The starting design is an antibody Fv whose loops sit against a largely helical patch of a LuxR family transcriptional regulator from Alcaligenaceae. All structures and binding effects described here are computed predictions, not experimental measurements.

Target sequence: MQRPSAPTELAELAGTPPAAPPKPLSQRERTCLHWAAVGKTSWETSLILGVSEHTVNFHLKNACRKLGVRTRRAAVVAALQRGVLGPLTDAPAPHS

Starting design: VH: QVQLQESGPGLVKPSQTLSLTCTVSAYSITSGSQWNWIRQHPGKGLEWIGYITPLGLTNYNPSLKSRVTISRDTSKNQFSLKLSSVTAADTAVYYCARLDLRKGELSWGQGTTLTVSS VL: DIQMTQSPSSLSASVGDRVTITCRASQNIDRDLAWYQQKPGKVPKPLIYSASKLESGVPSRFSGSGSGTDFTLTISSLQPEDVATYFCHQNIYSPHTFGAGTKLELK

The predicted pose of the binder on its target:
Amino acid sequence: MQRPSAPTELAELAGTPPAAPPKPLSQRERTCLHWAAVGKTSWETSLILGVSEHTVNFHLKNACRKLGVRTRRAAVVAALQRGVLGPLTDAPAPHS
Amino acid sequence: QVQLQESGPGLVKPSQTLSLTCTVSAYSITSGSQWNWIRQHPGKGLEWIGYITPLGLTNYNPSLKSRVTISRDTSKNQFSLKLSSVTAADTAVYYCARLDLRKGELSWGQGTTLTVSS
Amino acid sequence: DIQMTQSPSSLSASVGDRVTITCRASQNIDRDLAWYQQKPGKVPKPLIYSASKLESGVPSRFSGSGSGTDFTLTISSLQPEDVATYFCHQNIYSPHTFGAGTKLELK
């Protein structure tokens, strides 16, 4: 399993995530990932959303896990490739 | 230290709207915090009602969402709870609380007892 | 919804006893758990944040541990003023949820 077949290994080397995750991203995970994609820190995101910094970090960690990647930069790329983020703006509609 | 004080009627009749106000001292409600309402039923545990953020975003407990409105008045440094169509089941001590965004920790108000009785 | 299961629901202990209270979350919440103390007739007061960090002014006999789903509040040597109900709390998931509480009494 450490050395998959050539097609799978090439996809991993090119940065393509593994097969689709079993669960979709939650709305909170998508929202936190949106702000990461536009360049906000977790603290800045926490101020925007009015949730604790720990909450932001928790959801970003879960998003990485669901997308099969190890970094939030890779998670942003994977999410954009799968079309699960909306248009990237500095001010998405407030949730309520 | 931030200080929070609830105010409201104490007694409300069934089917009326409960209205409570939290006055915040020594800290601006527009600063980075989360402003919560929590209640404690007699002899029972704590139930989160919802919050409002400094930007005015709200989040409500789904069990109460159809009856709850949380709002703010930044000029008075206050935030408020309205709970419509109350019944005896809404009798509780109501707390406002500030969630610190770094710690994820609540600072609690003094609590105000609200009784729903005919 | 995340259920926060506290145990025991009540206990009696003597001054000087080591007291342990547990809280189990129905899903992983990492270390994002807080503990509150509510003395009879009083408002809740913060004790522990981030599972193990002691709030300012809280006696060092209080400690917290755990991560993921299983968390523990420990009082190393019970004092009379520790008579209270203790609640755990998570605010990672909406709705925010509390444990049902543990009522601690003196023998």

Binder residues are marked HC (heavy chain) or LC (light chain) and numbered sequentially along each chain; unmarked residues are the target's. HC Leu101 nestles among Trp43, Leu47, Val51 and Ser52, while HC Arg102 pairs with Glu53. LC Ile92 and LC Tyr93 meet Phe58, and LC Asp30 forms a salt bridge with Lys61. Each trial edits the parent, the best design so far.

What happens when HC N59R is combined with HC R102W? HC Asn59 grazes Arg28, while HC Arg102, besides its salt bridge, lies against Trp43 and makes a backbone hydrogen bond to His54. The pair is predicted to destabilize the complex greatly. No reliable pose emerges, and although losing the charge opposite Glu53 is a plausible cause, this trial cannot separate the edits.

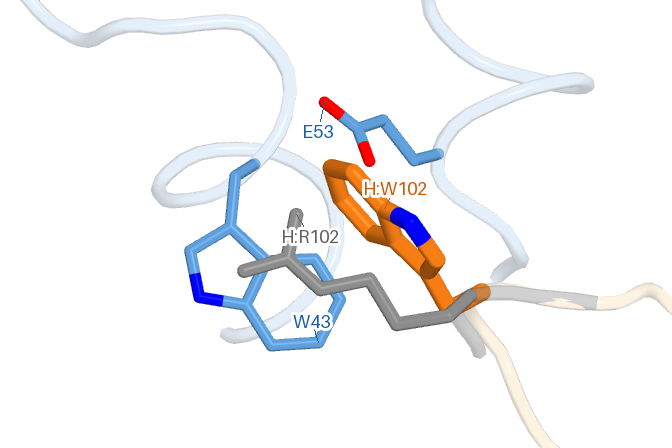
HC R102W overlaid on the parent's pose near Trp43 and Glu53, with the old side chain gray, the new one orange and target residues blue. Only one of the repeated predictions is pictured each time, with dashes for its possible hydrogen bonds; the text goes by what most predictions agree on, which may be fewer bonds.

How does HC R102Y fare alone, in the same spot between Trp43 and Glu53? It is predicted to destabilize the complex severely, leaving the pose uncertain. An aromatic ring apparently cannot replace arginine, which offers both a long chain for the tryptophan and a positive tip for the glutamate.

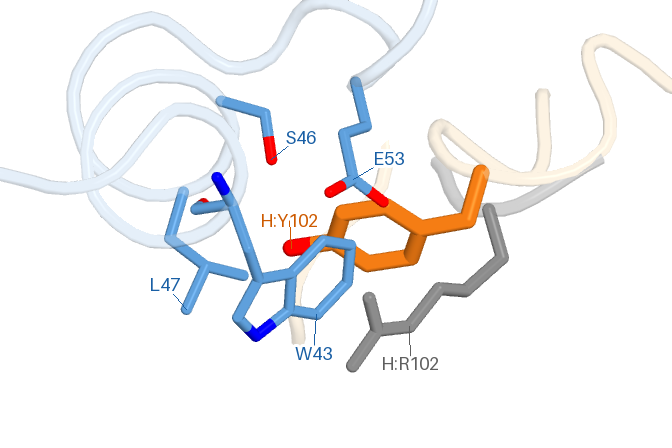
HC R102Y overlaid on the parent's pose, with Trp43, Ser46, Leu47 and Glu53.

What does LC Y93F do, removing the hydroxyl from a ring that rests on Phe58? This edit is predicted to stabilize the complex and joins the parent. The new ring still rests on Phe58, so the contacts do not explain the gain, though a less polar ring may suit that neighbour.

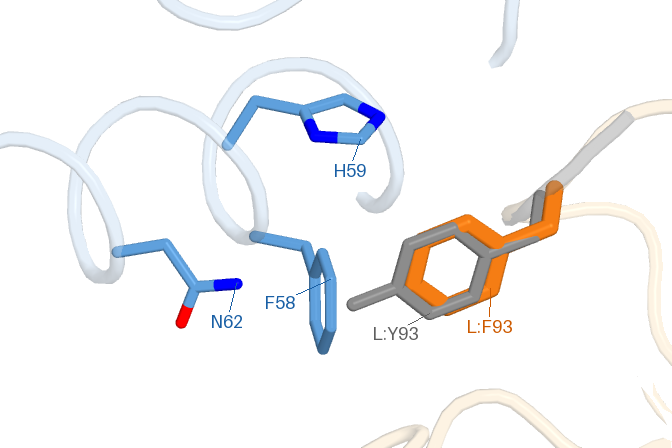
LC Y93F beside Phe58, His59 and Asn62.

HC Gly32 only brushes Leu47, so what follows from HC G32E? The prediction is a large destabilization, with no dependable pose. Glutamate may bring too much bulk or charge to a hydrophobic surface, or the loop may rely on glycine's flexibility.

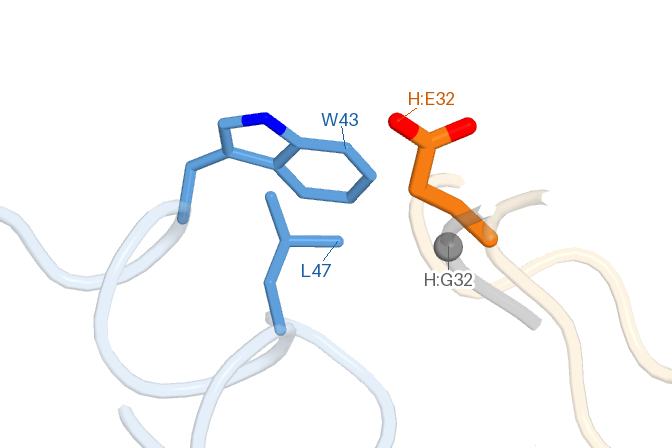
HC G32E near Trp43 and Leu47.

What of HC T58A, HC L101F and HC R102L together? HC Thr58 skims His95, HC Leu101 fills the patch around Trp43 and Val51, and HC Arg102 holds Glu53. The set is predicted to destabilize the complex strongly, and its contacts cannot be assigned. Removing the arginine could be sufficient, leaving the other edits' effects unknown.

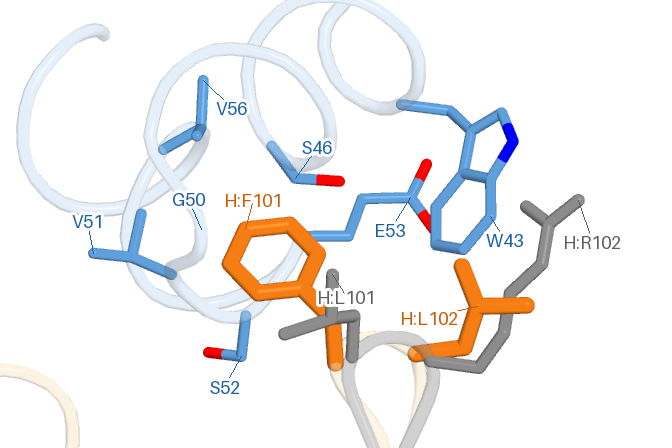
HC L101F and HC R102L overlaid on the parent's pose, near Trp43, Val51 and Glu53.

How does the complex respond to HC R102P, HC K103G and LC D30N? These replace the partner of Glu53, a lysine just reaching His54, and an aspartate touching Phe58 and Lys61. A severe destabilization is predicted, without a trustworthy pose. Neither salt bridge can survive these substitutions, and adjacent proline and glycine may also reshape the third heavy-chain loop.

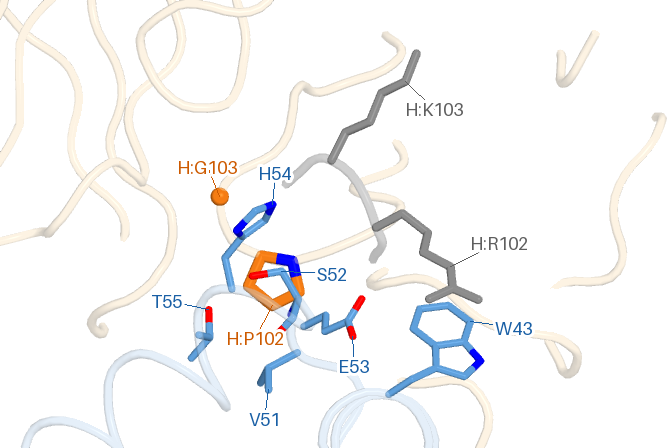
HC R102P and HC K103G overlaid on the parent's pose, near Trp43, Glu53 and His54.

What comes of HC L55D, at a leucine that leans on Ile48? This single edit is predicted to destabilize the complex greatly. The pose is unresolved, but a carboxylate is costly to strip of water and probably makes a poor neighbour for isoleucine.

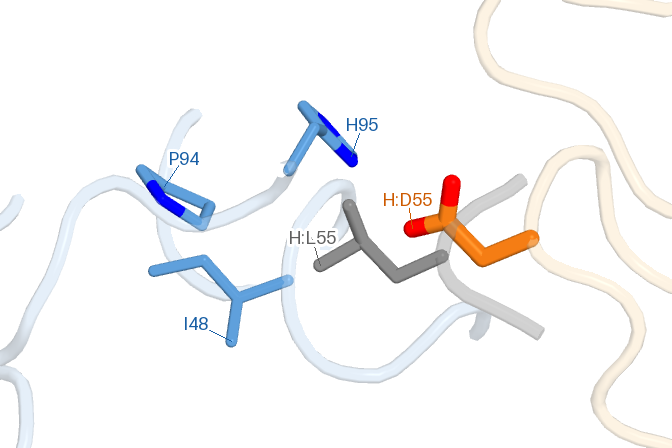
HC L55D with Ile48, Pro94 and His95.

What if LC N28M accompanies LC I92S? LC Asn28 lies at the fringe of Phe58, whereas LC Ile92 covers His54, Thr55 and Phe58. The complex is predicted to be far less stable, with no clear pose. Losing the isoleucine's broad nonpolar contact seems the likelier cause, although neither edit is tested alone.

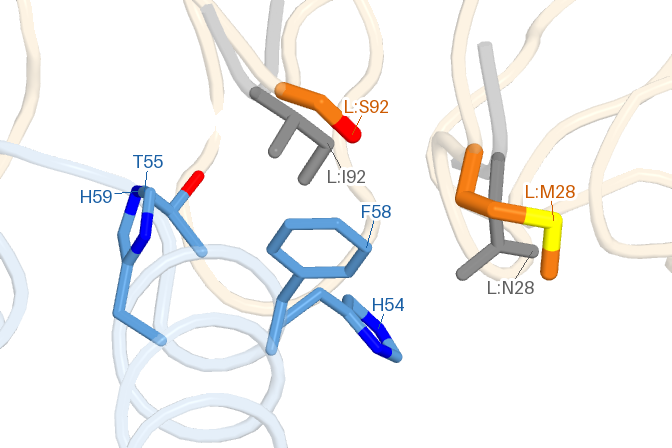
LC I92S and LC N28M overlaid on the parent's pose, with His54, Thr55, Phe58 and His59.

How do HC L55N, HC L57E and HC T58S work out in the second heavy-chain loop? In the parent, HC Leu55 contacts Ile48, HC Leu57 contacts His95, and HC Thr58 grazes that histidine. Together they are predicted to destabilize the complex. HC Asn55 hydrogen-bonds to the Ile48 backbone and LC Asn91 gains a bond to Ser52, but the other two edited residues make no lasting contact. The new bonds apparently do not repay the lost packing.

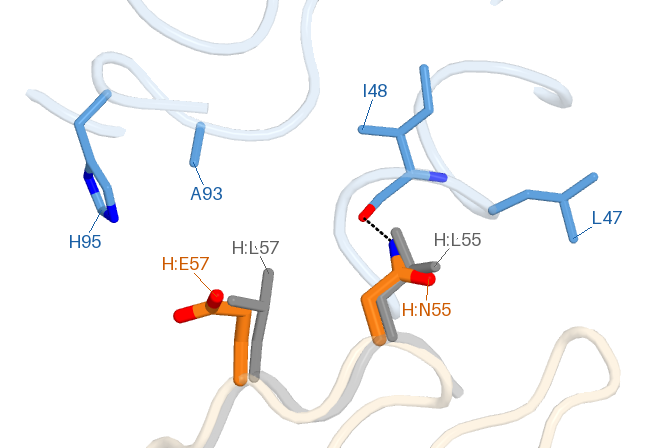
HC L55N and HC L57E with Leu47, Ile48, Ala93 and His95.

What results from HC P54H with LC N91D? The proline has no persistent target contact, and the asparagine lightly touches Ser52 and Thr55. The pair is predicted to stabilize the complex, and both edits carry forward. HC His54 lies against Leu47 and hydrogen-bonds to its backbone. LC Asp91 hydrogen-bonds to Ser52 and the target's His54, also packing against the latter. These gains seem to outweigh losing HC Leu101's contact with Leu47 and the bonds from HC Arg102 and LC Asp32 to the target's His54, though either edit could be responsible.

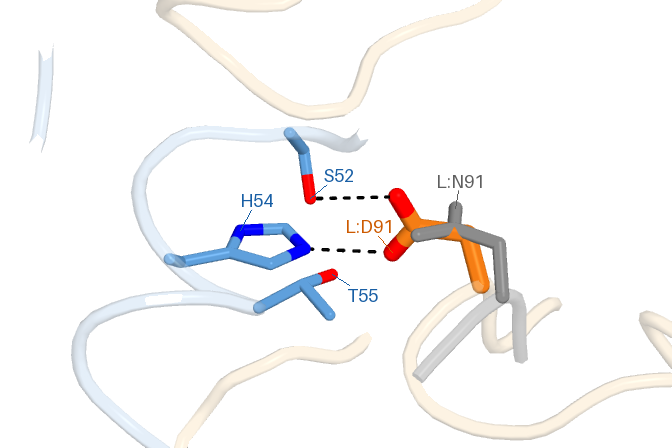
LC N91D with the target's Ser52, His54 and Thr55.

On this parent, what do HC L101F and HC R102Y do? The leucine touches Trp43, Val51 and Ser52, and the arginine still spans Trp43 and Glu53. They are predicted to destabilize the complex sharply, giving no reliable pose. That matches HC R102Y alone, so the phenylalanine cannot be judged separately.

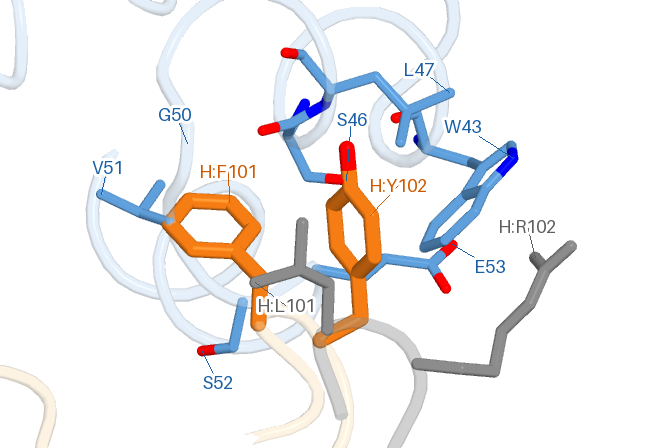
HC L101F and HC R102Y overlaid on the parent's pose, near Trp43, Val51, Ser52 and Glu53.

What is the effect of LC R31I, LC D32G and LC F93L? The arginine has no steady partner, the aspartate lies against His54, and the phenylalanine against Phe58. This trio is predicted to stabilize the complex and enters the parent. LC Ile31 takes over packing against His54, while LC Gly32 and LC Leu93 make only glancing contacts. Elsewhere, HC Leu101 gains packing with Leu47 and Gly50, and LC Asp30 with Lys61. Smaller side chains may let the Fv settle more snugly, but no single edit can take the credit.

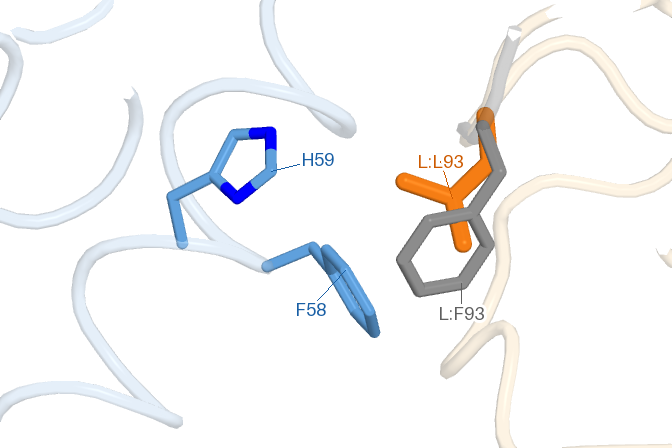
LC F93L beside Phe58 and His59.

Where does HC G104N plus LC I31F lead? The glycine sits at the edge of Ser52 and His54, and the isoleucine presses on His54. Here the edits are predicted to destabilize the complex. HC Asn104 packs and hydrogen-bonds with Ser52, but LC Phe31 scarcely reaches His54, and the packing just gained by HC Leu101 and LC Asp30 disappears. Added bulk may disturb the fit.

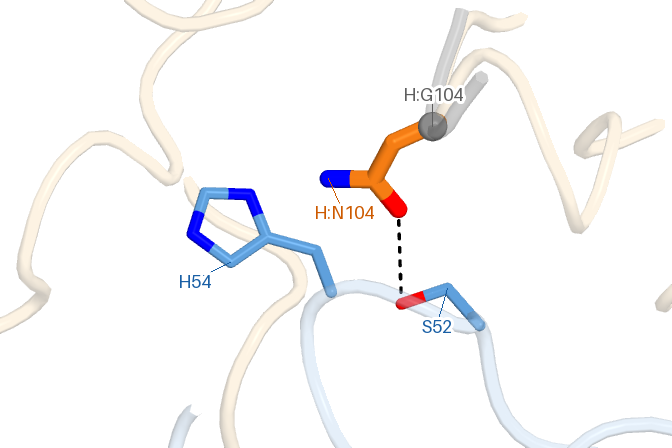
HC G104N with Ser52 and His54.

What about HC G32S, HC L101Q and LC N28Q? The glycine brushes Leu47, the leucine fits among Trp43, Leu47, Gly50, Val51 and Ser52, and the asparagine skims Phe58, Asn62 and Arg65. The predicted result is a less stable complex. HC Ser32 meets Trp43, and LC Gln28 stays peripheral. HC Gln101 adds hydrogen bonds to the Ser46 and Val51 backbones but gives up packing with Leu47 and Ser52, while LC Asp30 loses its packing with Lys61. The patch may prefer a nonpolar occupant, although the accompanying edits cloud that inference.

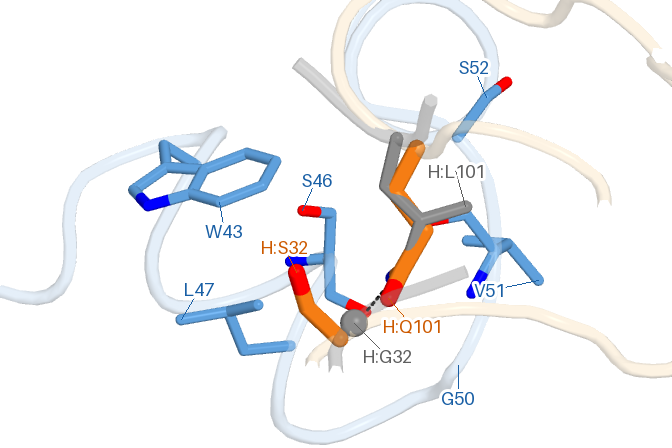
HC L101Q and HC G32S near Trp43, Ser46, Leu47 and Val51.

What do HC S31R and HC T58I bring, where neither old residue now holds a steady target contact? Predicted stability is essentially unchanged, and the parent is retained. Neither new side chain engages the target, which probably explains the indifference.

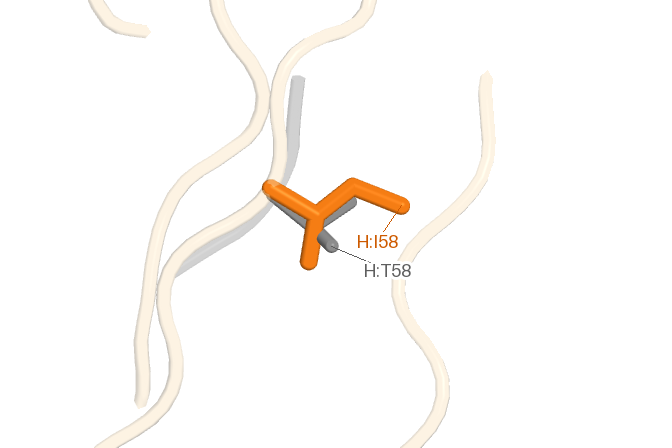
HC T58I, with no target residue close enough to draw.

The best design carries HC P54H with LC R31I, D32G, N91D and Y93L, the last reached by way of phenylalanine. Its predicted pose is well defined, and the complex is predicted to be far more stable than at the start.

Final design: VH: QVQLQESGPGLVKPSQTLSLTCTVSAYSITSGSQWNWIRQHPGKGLEWIGYITHLGLTNYNPSLKSRVTISRDTSKNQFSLKLSSVTAADTAVYYCARLDLRKGELSWGQGTTLTVSS VL: DIQMTQSPSSLSASVGDRVTITCRASQNIDIGLAWYQQKPGKVPKPLIYSASKLESGVPSRFSGSGSGTDFTLTISSLQPEDVATYFCHQDILSPHTFGAGTKLELK

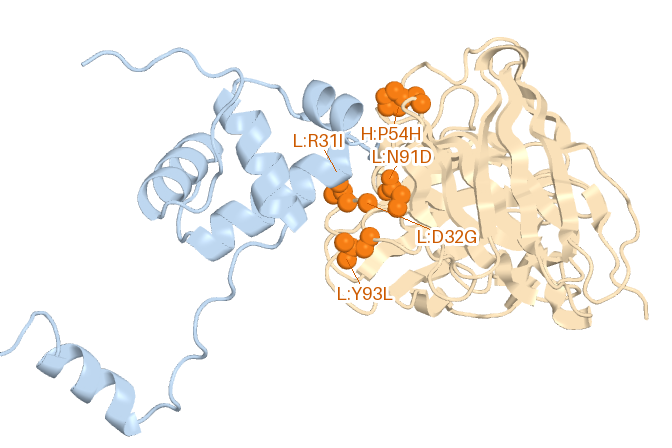
The final complex, with the target pale blue, the binder pale orange and side chains that differ from the start as orange spheres.

Against this target, the predictions favor arginine at HC 102, against Trp43 and Glu53, with leucine beside it at HC 101. They also favor keeping aliphatic side chains at HC 55 and LC 92, and an acid at LC 30 opposite Lys61. On evidence from combined edits, they favor histidine at HC 54 for Leu47, aspartate at LC 91 for Ser52 and the target's His54, and isoleucine followed by glycine at LC 31 and 32. LC 93 does well with a nonpolar residue.

The predictions argue against removing the charge at HC 102, placing acids at HC 32 or HC 55, and enlarging HC 104 and LC 31 together. New hydrogen bonds accompany a predicted gain when they come from residues that previously contributed little, but not in designs that give up an aliphatic side chain already packed against the target.